Interviewer: Which surface of the target, a helix-turn-helix protein from Phyllobacteriaceae, does this nanobody cover?

The target sequence is MAKGRLSADMRDVERPSHRAEAGRWLRQKREAAGLTQRELAEKVGVLYYTYISQVELGQGKIIPERWPAWAEALDVHPRIFSMKMLQSYEPFAYKMIFGDDELQ

The starting nanobody is QVQLVESGGGVVQPGRSLRLSCAASGFTVSDSSMGWYRQAPGKQRELVAYIYAYTGATRYADSVKGRFTISRDNSKNTMYLQMNSLKPEDTAVYYCARAGYSISSIKYWGQGTQVTVSS

Predicted starting complex, target first:
């Protein structure tokens, strides 16, 4: 039996998690680089492209050892990529390092 | 000092093959992400083929997939582009490149070698 579409529509995520937001950002970068999930998996050296899908949905984590390969494949400066990953995975540490205040 | 010297260009008939070479000095080709780019008259320089240092994975422009192959020979510190089934639209100056941090961020360019595909 088809369930009511109104009920499903009213279950909007209250706010995206940092991982979900980073996952959408990663997907955007992958698409801008012209790569399928399978192609990205090959470029970053992972066996299953479903891992890419999980990360893009905010259901996975990219370990720091792999960040250089991902940054290059996604055509993102490694510093920008690393800041985004820290923001996603360690938001309180990110705030302490990069906060609102300018360093002097 | 980093230098990239392309060779192997020339004039060939459609359907024929050419192999371009990029002799590198000042760095080890196997440790660097590198690529081939081309520029036809009146057009922007575009990616042809790229090899990622971290994984050895390759990437090709759609227009050359299945026809061109990028490779490296570490003993000669040289990168190659094998170009098969050449078409008139492949006519361009071909450049060897060493990446900065990505396929879009090139730090060093070679001088280029002309490839002309015509009857």
């Amino acid at each position: 039996m088809a369930k009511g579409r109104l009920s499903a529509d009213m279950r909007d995520v209250e706010r995206p998690s940092h991982r979900a937001e980073a996952g959408r950002w990663l997907r955007q970068k992958r698409e801008a680089a012209g790569l399928t999930q399978r192609e990205l998996a090959e470029k970053v050296g992972v066996l299953y492209y479903t891992y890419i899908s999980q990360v893009e949905l905010g259901q996975g984590k990219i370990i720091p050892e792999r960040w250089p390969a991902w940054a290059e494949a996604l055509d993102v400066h490694p510093r920008i990529f690393s800041m985004k990953m820290l923001q996603s995975y360690e938001p309180f540490a990110y705030k302490m390092i990069f906060g609102d205040d300018e360093l002097q | 000092q980093v230098q990239l010297v392309e060779s192997g260009g020339g004039v060939v008939q459609p359907g024929r093959s050419l192999r371009l070479s990029c002799a590198a000095s000042g760095f080890t080709v196997s440790d660097s992400s590198m690529g081939w780019y081309r520029q036809a008259p009146g057009k922007q320089r575009e990616l042809v083929a790229y090899i990622y240092a971290y994984t050895g994975a390759t990437r090709y422009a759609d227009s050359v997939k299945g026809r061109f192959t990028i490779s490296r020979d570490n003993s000669k510190n040289t990168m190659y582009l094998q170009m098969n089934s050449l078409k008139p639209e492949d006519t361009a100056v071909y450049y060897c490149a060493r990446a900065g941090y990505s396929i879009s961020s090139i730090k060093y360019w070679g001088q280029g070698t002309q490839v002309t595909v015509s009857s």

Designer: It covers two stretches of helix and adjoining loop. CDR2 lies across target K43 and E72, CDR1 also reaches E72, and CDR3 meets target D75 through P78. Numbering is sequential along each chain. Structures and outcomes alike are computed, so the rankings reflect predicted interface scores and no measured affinities. Each variant is compared with the reference, the best design up to that point.

Interviewer: Binder Y50 hydrogen-bonds to target E72, and binder Y54 rests on target P68 and A69. What does Y50R/Y54V do in CDR2?

Designer: It is far inferior by the score, with no reliable binding pose. Arginine could pair with glutamate, but losing both rings may cost too much packing. Neither substitution can be blamed alone.

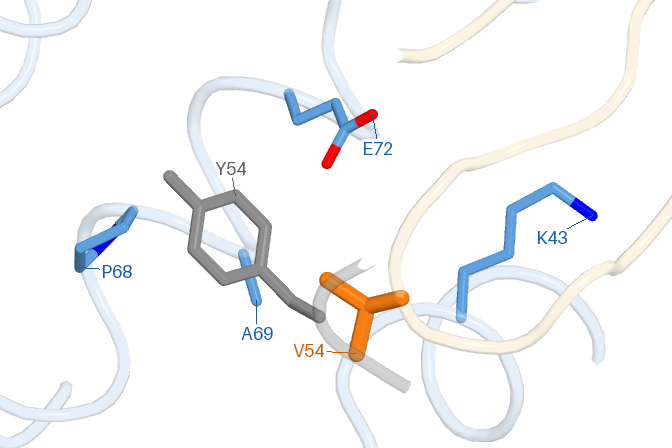
Y54V is shown near target P68, A69 and E72, with the old side chain gray, the new one orange and target residues blue. Each close-up shows one of several predicted models, with close polar atoms joined by dashes; the description keeps to bonds found in a majority of the models.

Interviewer: In CDR1, S33 also hydrogen-bonds to target E72. What about S33G?

Designer: It outperforms the start by a wide margin in silico and becomes the reference. Glycine hardly contacts E72, but the backbone of binder A53 gains a hydrogen bond to it, while binder A57 leaves target E42. Removing the side chain probably lets the glutamate settle against CDR2.

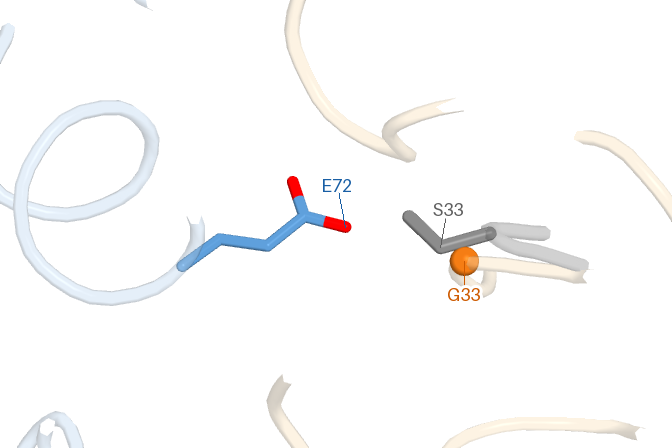
S33G is shown beside target E72.

Interviewer: Y52 in CDR2 lies against target K43, E72 and A73. How does Y52V fare?

Designer: It is expected to be a much weaker binder, and its placement is uncertain. Valine is probably too short to bridge the two target helices as the ring does.

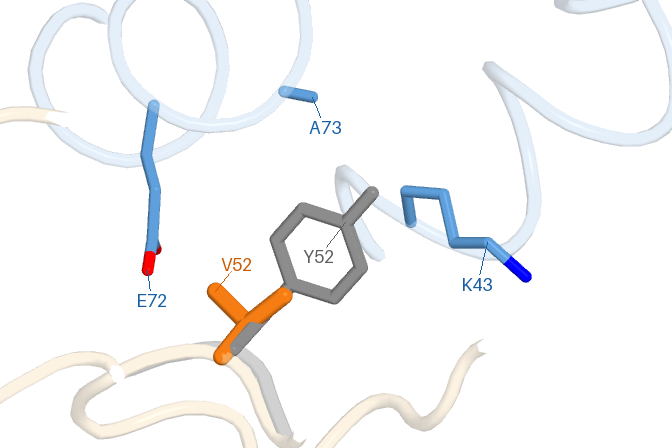
Y52V is laid onto the reference pose beside target K43, E72 and A73.

Interviewer: Binder Y54 contacts target P68, A69 and E72, while binder T55 bonds to the target K43 backbone and touches K43 and V44. What happens with Y54L/T55Y?

Designer: It underperforms heavily in silico. Leucine keeps only A69, and the new tyrosine lies on target V44, G45 and A69. Binder A57 regains target E42, but binder positions 54, 55, 58 and 59 lose their hydrogen bonds, suggesting that the pair displaces CDR2.

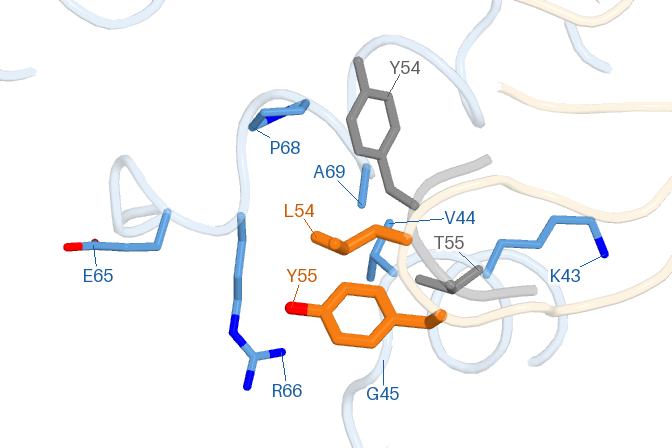
Y54L/T55Y is shown with target K43, V44, G45, P68 and A69.

Interviewer: I103 in CDR3 only grazes target D75. What about I103N?

Designer: By the score it is far inferior, and no convincing pose emerges. That slight contact does not explain the drop; perhaps a bulky side chain here supports the loop.

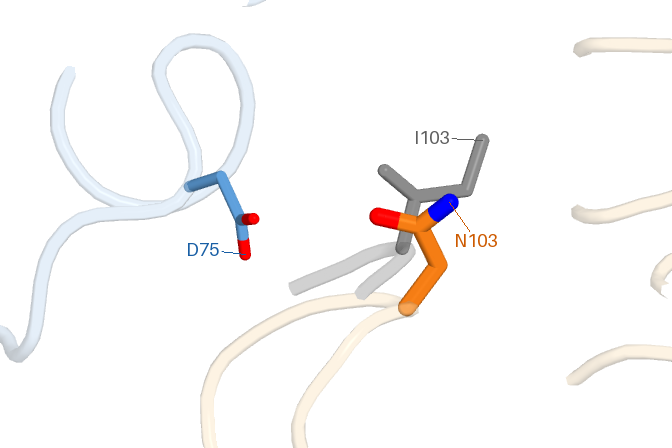
I103N is shown beside target D75.

Interviewer: And Y54M alone, replacing the ring on target P68, A69 and E72?

Designer: That is expected to be a weaker binder. Methionine retains P68, A69 and the backbone hydrogen bond to E72, but no longer packs against that glutamate. A flat ring seems to cover this helix better than a flexible chain.

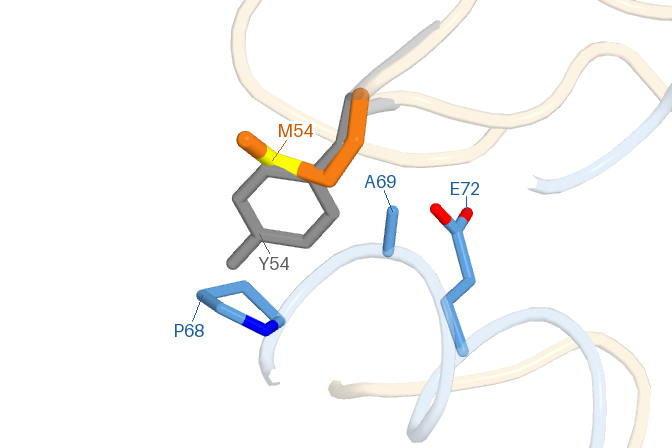
Y54M is shown with target P68, A69 and E72.

Interviewer: Binder G33 makes only slight contact with target E72. What does G33L do?

Designer: It greatly underperforms in silico, without a dependable pose. Leucine likely crowds the space where E72 meets the CDR2 backbone.

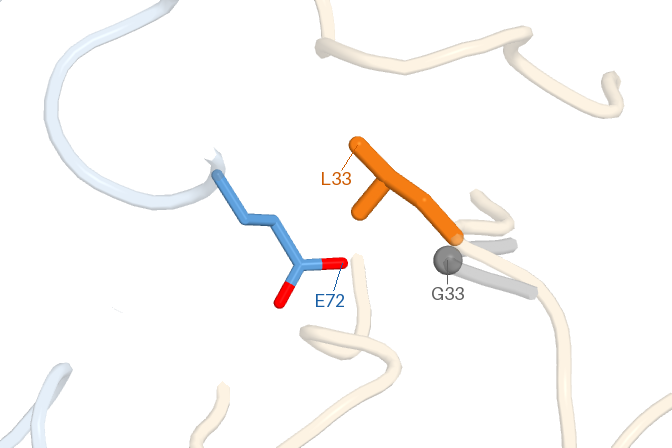
G33L is shown beside target E72.

Interviewer: R59 in CDR2 bonds to the target A33 backbone and touches target L35. S102 in CDR3 bonds to and lies against target D75. How does R59K/S102T compare?

Designer: It is inferior by the score. Lysine finds no lasting contact, whereas threonine keeps the D75 interactions and adds target V76. Binder Y101 loses V76, and binder Y50 loses its bond to target E72. Lysine's shorter reach or threonine's extra methyl could be responsible.

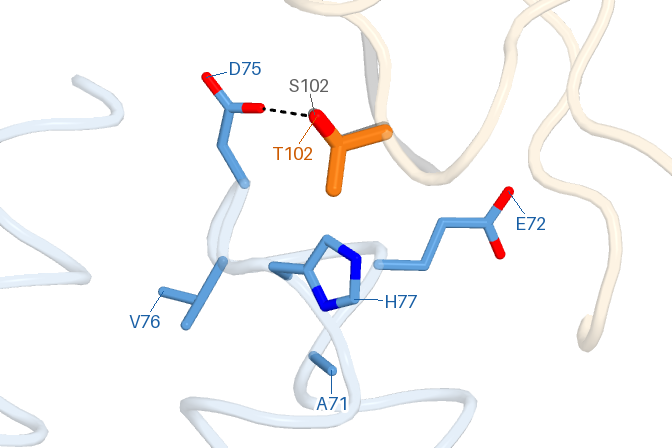
S102T is shown with target E72, D75 and V76.

Interviewer: D31 in CDR1 has no stable target contact, and binder T55 sits on target K43 and V44. What about D31S/T55S?

Designer: A much weaker binder is expected, with no trustworthy pose. Serine keeps threonine's hydroxyl but lacks its methyl, which may matter for packing, though an effect of D31S cannot be excluded.

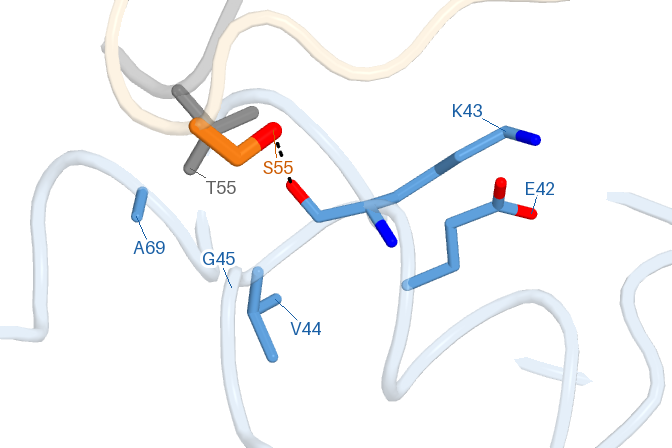
T55S is shown near target K43, V44 and G45.

Interviewer: What if T55I alone replaces that threonine, with its bond to the target K43 backbone?

Designer: The variant is far inferior by the score and cannot be placed reliably. Isoleucine keeps the branched shape but is larger and has no hydroxyl, so this site probably needs a compact hydrogen-bond donor.

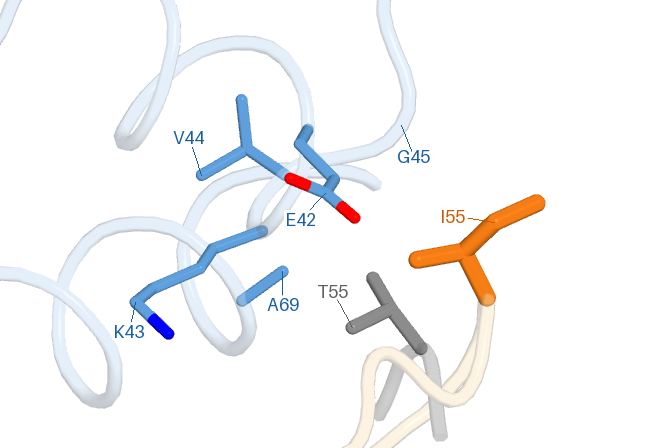
T55I is shown near target K43, V44 and G45.

Interviewer: Binder A57, like T55, rests against target K43. How does T55S/A57Y do?

Designer: In silico it underperforms severely, leaving the pose unresolved. Tyrosine may be too large beside K43, but both variants containing T55S fare poorly, so the missing methyl is also a candidate.

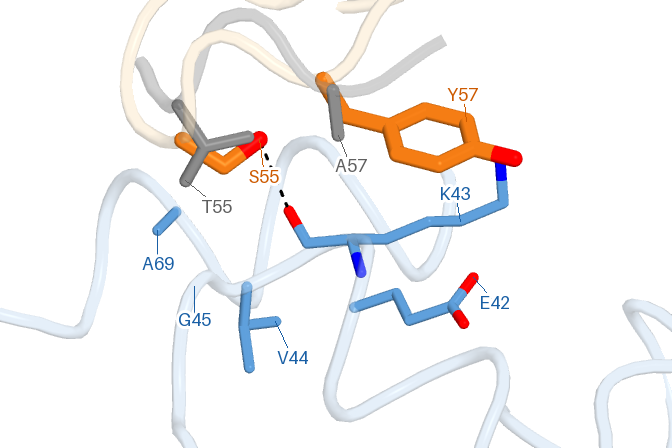
T55S/A57Y is shown with target E42, K43 and V44.

Interviewer: Back at the glycine that brushes target E72, what does G33N give?

Designer: It is expected to bind much more weakly, and no clear pose forms. Polar asparagine fares like nonpolar leucine, and even serine trails glycine, which points to space as the constraint.

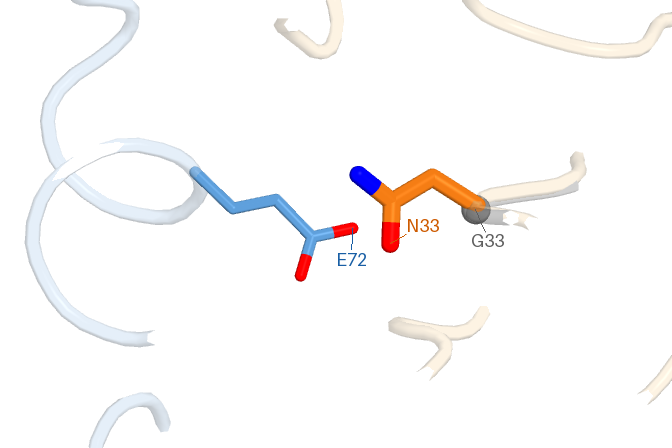
G33N is laid onto the reference pose beside target E72.

Interviewer: What about R59P/S102R, at the binder residues that bond to target A33 and D75?

Designer: It is far inferior by the score, with no credible placement. Proline removes the long side chain and may distort the strand, while arginine may not fit where serine meets D75. Their effects are not separated.

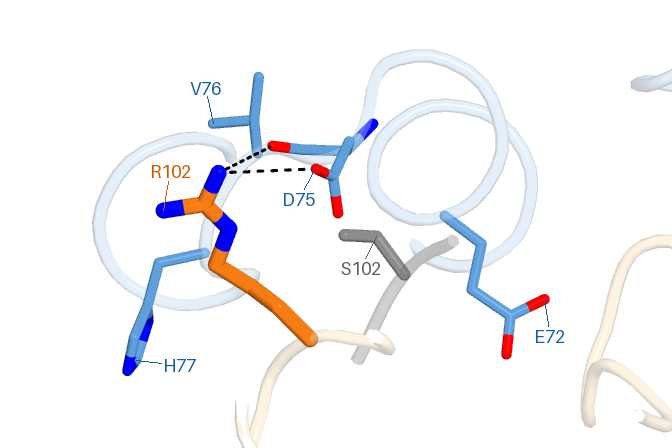
S102R is shown with target E72, D75, V76 and H77.

Interviewer: Y101 in CDR3 covers target V76, H77 and P78. What does Y101K do?

Designer: It underperforms by a large margin in silico, and its pose is uncertain. A flexible, charged chain is probably a poor replacement for a ring on this patch.

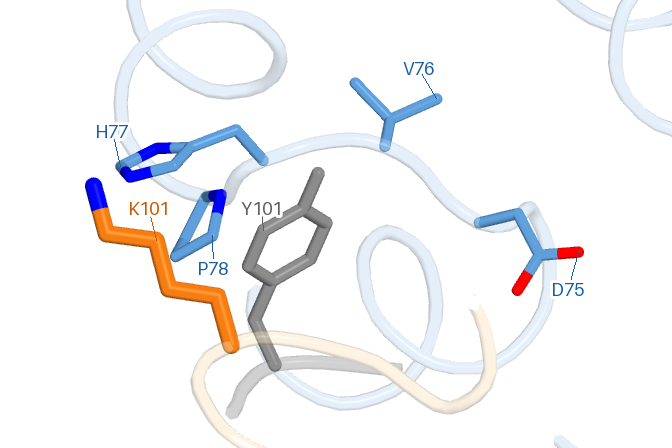
Y101K is laid onto the reference pose near target V76, H77 and P78.

Interviewer: Y101R/S104R changes that same ring and a CDR3 serine that hydrogen-bonds to target D75. How does it rank?

Designer: It is expected to be a far weaker binder, again without a reliable pose. Any attraction between arginine and aspartate apparently fails to make up for losing the ring and the short hydroxyl side chain.

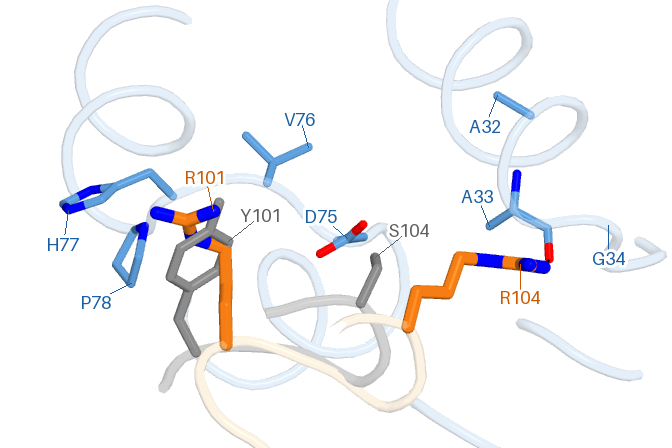
Y101R/S104R is shown with target D75, V76, H77 and P78.

Interviewer: Binder A53 bonds to target E72 through its backbone. What about A53K/Y101H, which also changes the ring on target V76, H77 and P78?

Designer: This variant is superior by the score, and both substitutions enter the reference. Lysine keeps the backbone bond, and histidine holds H77 and P78 but loses V76. Binder R59 now touches target K43, and binder framework residue K65 forms a salt bridge with target E39. Added positive charge may suit this acidic surface while histidine preserves a ring, but neither can take sole credit.

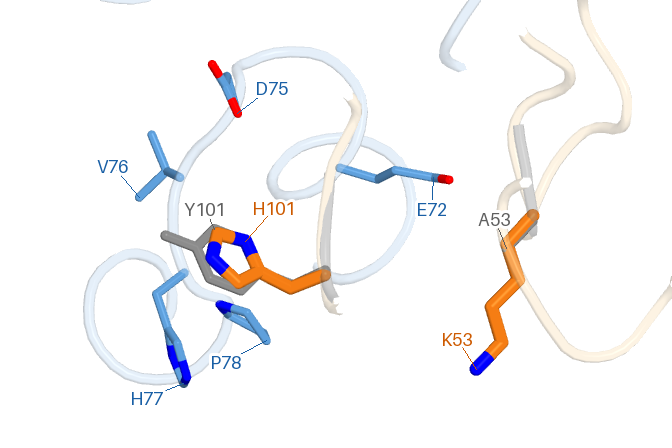
A53K/Y101H is shown with target E72, V76, H77 and P78.

Interviewer: Binder Y52 spans target K43, E72 and A73, beside the backbone bond from binder K53 to E72. What happens with Y52R/K53Y?

Designer: It underperforms sharply in silico and has no settled pose. As with Y52V, losing the bridging ring is a plausible cause, although K53Y may contribute.

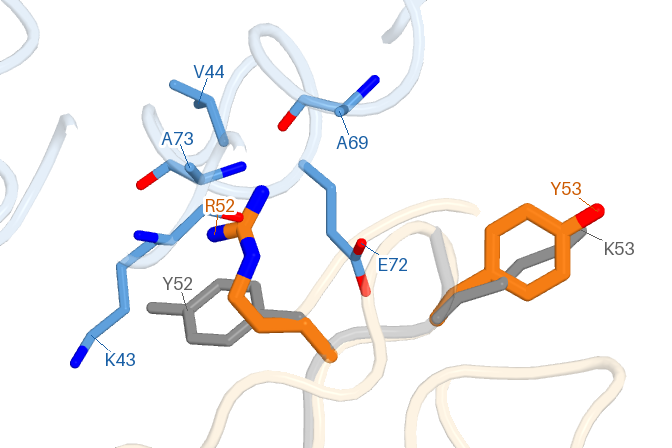
Y52R/K53Y is laid onto the reference pose near target K43, E72 and A73.

Interviewer: Binder H101 touches target H77 and P78, and binder I103 skims target D75. How does H101Y/I103Y compare?

Designer: It is expected to be a stronger binder and becomes the reference. Y101 recovers target V76, and Y103 lies against D75. Binder S102 adds packing on target E72 and a bond to its backbone, and the binder S104 backbone bonds to D75. Binder R59 loses its packing on target L35 and K43. Together the rings seem to seat CDR3 more closely.

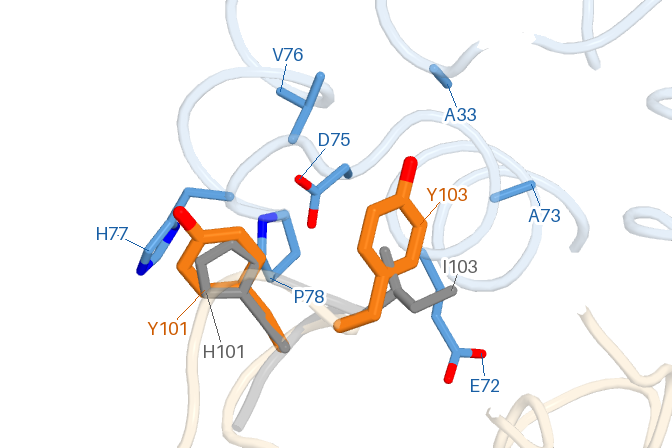
H101Y/I103Y is shown with target E72, D75, V76, H77 and P78.

Interviewer: Which design ranks highest overall?

Designer: That one, which carries S33G/A53K/I103Y relative to the start and is far superior to it by the score, with a confidently predicted interface.

Its sequence is QVQLVESGGGVVQPGRSLRLSCAASGFTVSDSGMGWYRQAPGKQRELVAYIYKYTGATRYADSVKGRFTISRDNSKNTMYLQMNSLKPEDTAVYYCARAGYSYSSIKYWGQGTQVTVSS

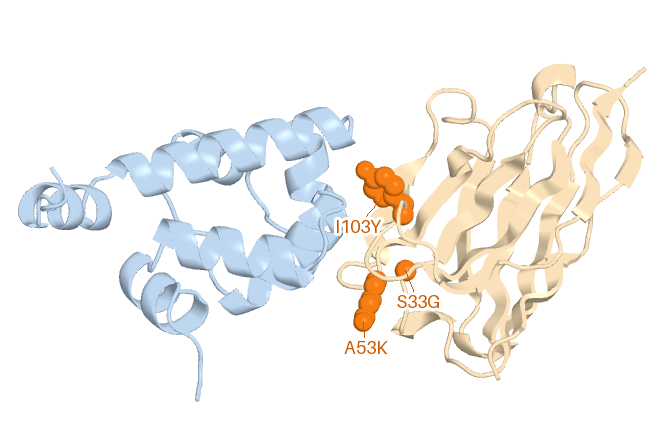
The final complex is shown with the target pale blue, the binder pale orange and the side chains that differ from the start as orange spheres.

Interviewer: What does this target want from a binder?

Designer: The predictions favor room for target E72: glycine at binder position 33, with hydrogen bonds from binder Y50 and the backbone at 53 and 54. In CDR2 they favor tyrosines at 52 and 54 against the helices, and threonine at 55 against target K43 and V44. Binder K53, A57 and R59 belong to the preferred design too, though their evidence comes only from paired substitutions.

In CDR3, they favor a ring at 101 over target V76 through P78, a bulky residue such as tyrosine at 103, and serines at 102 and 104 bonding to target D75. They disfavor side chains at binder 33, replacing the interface rings with aliphatic or charged chains, and the combinations that put arginine in place of those serines, however complementary the charges look.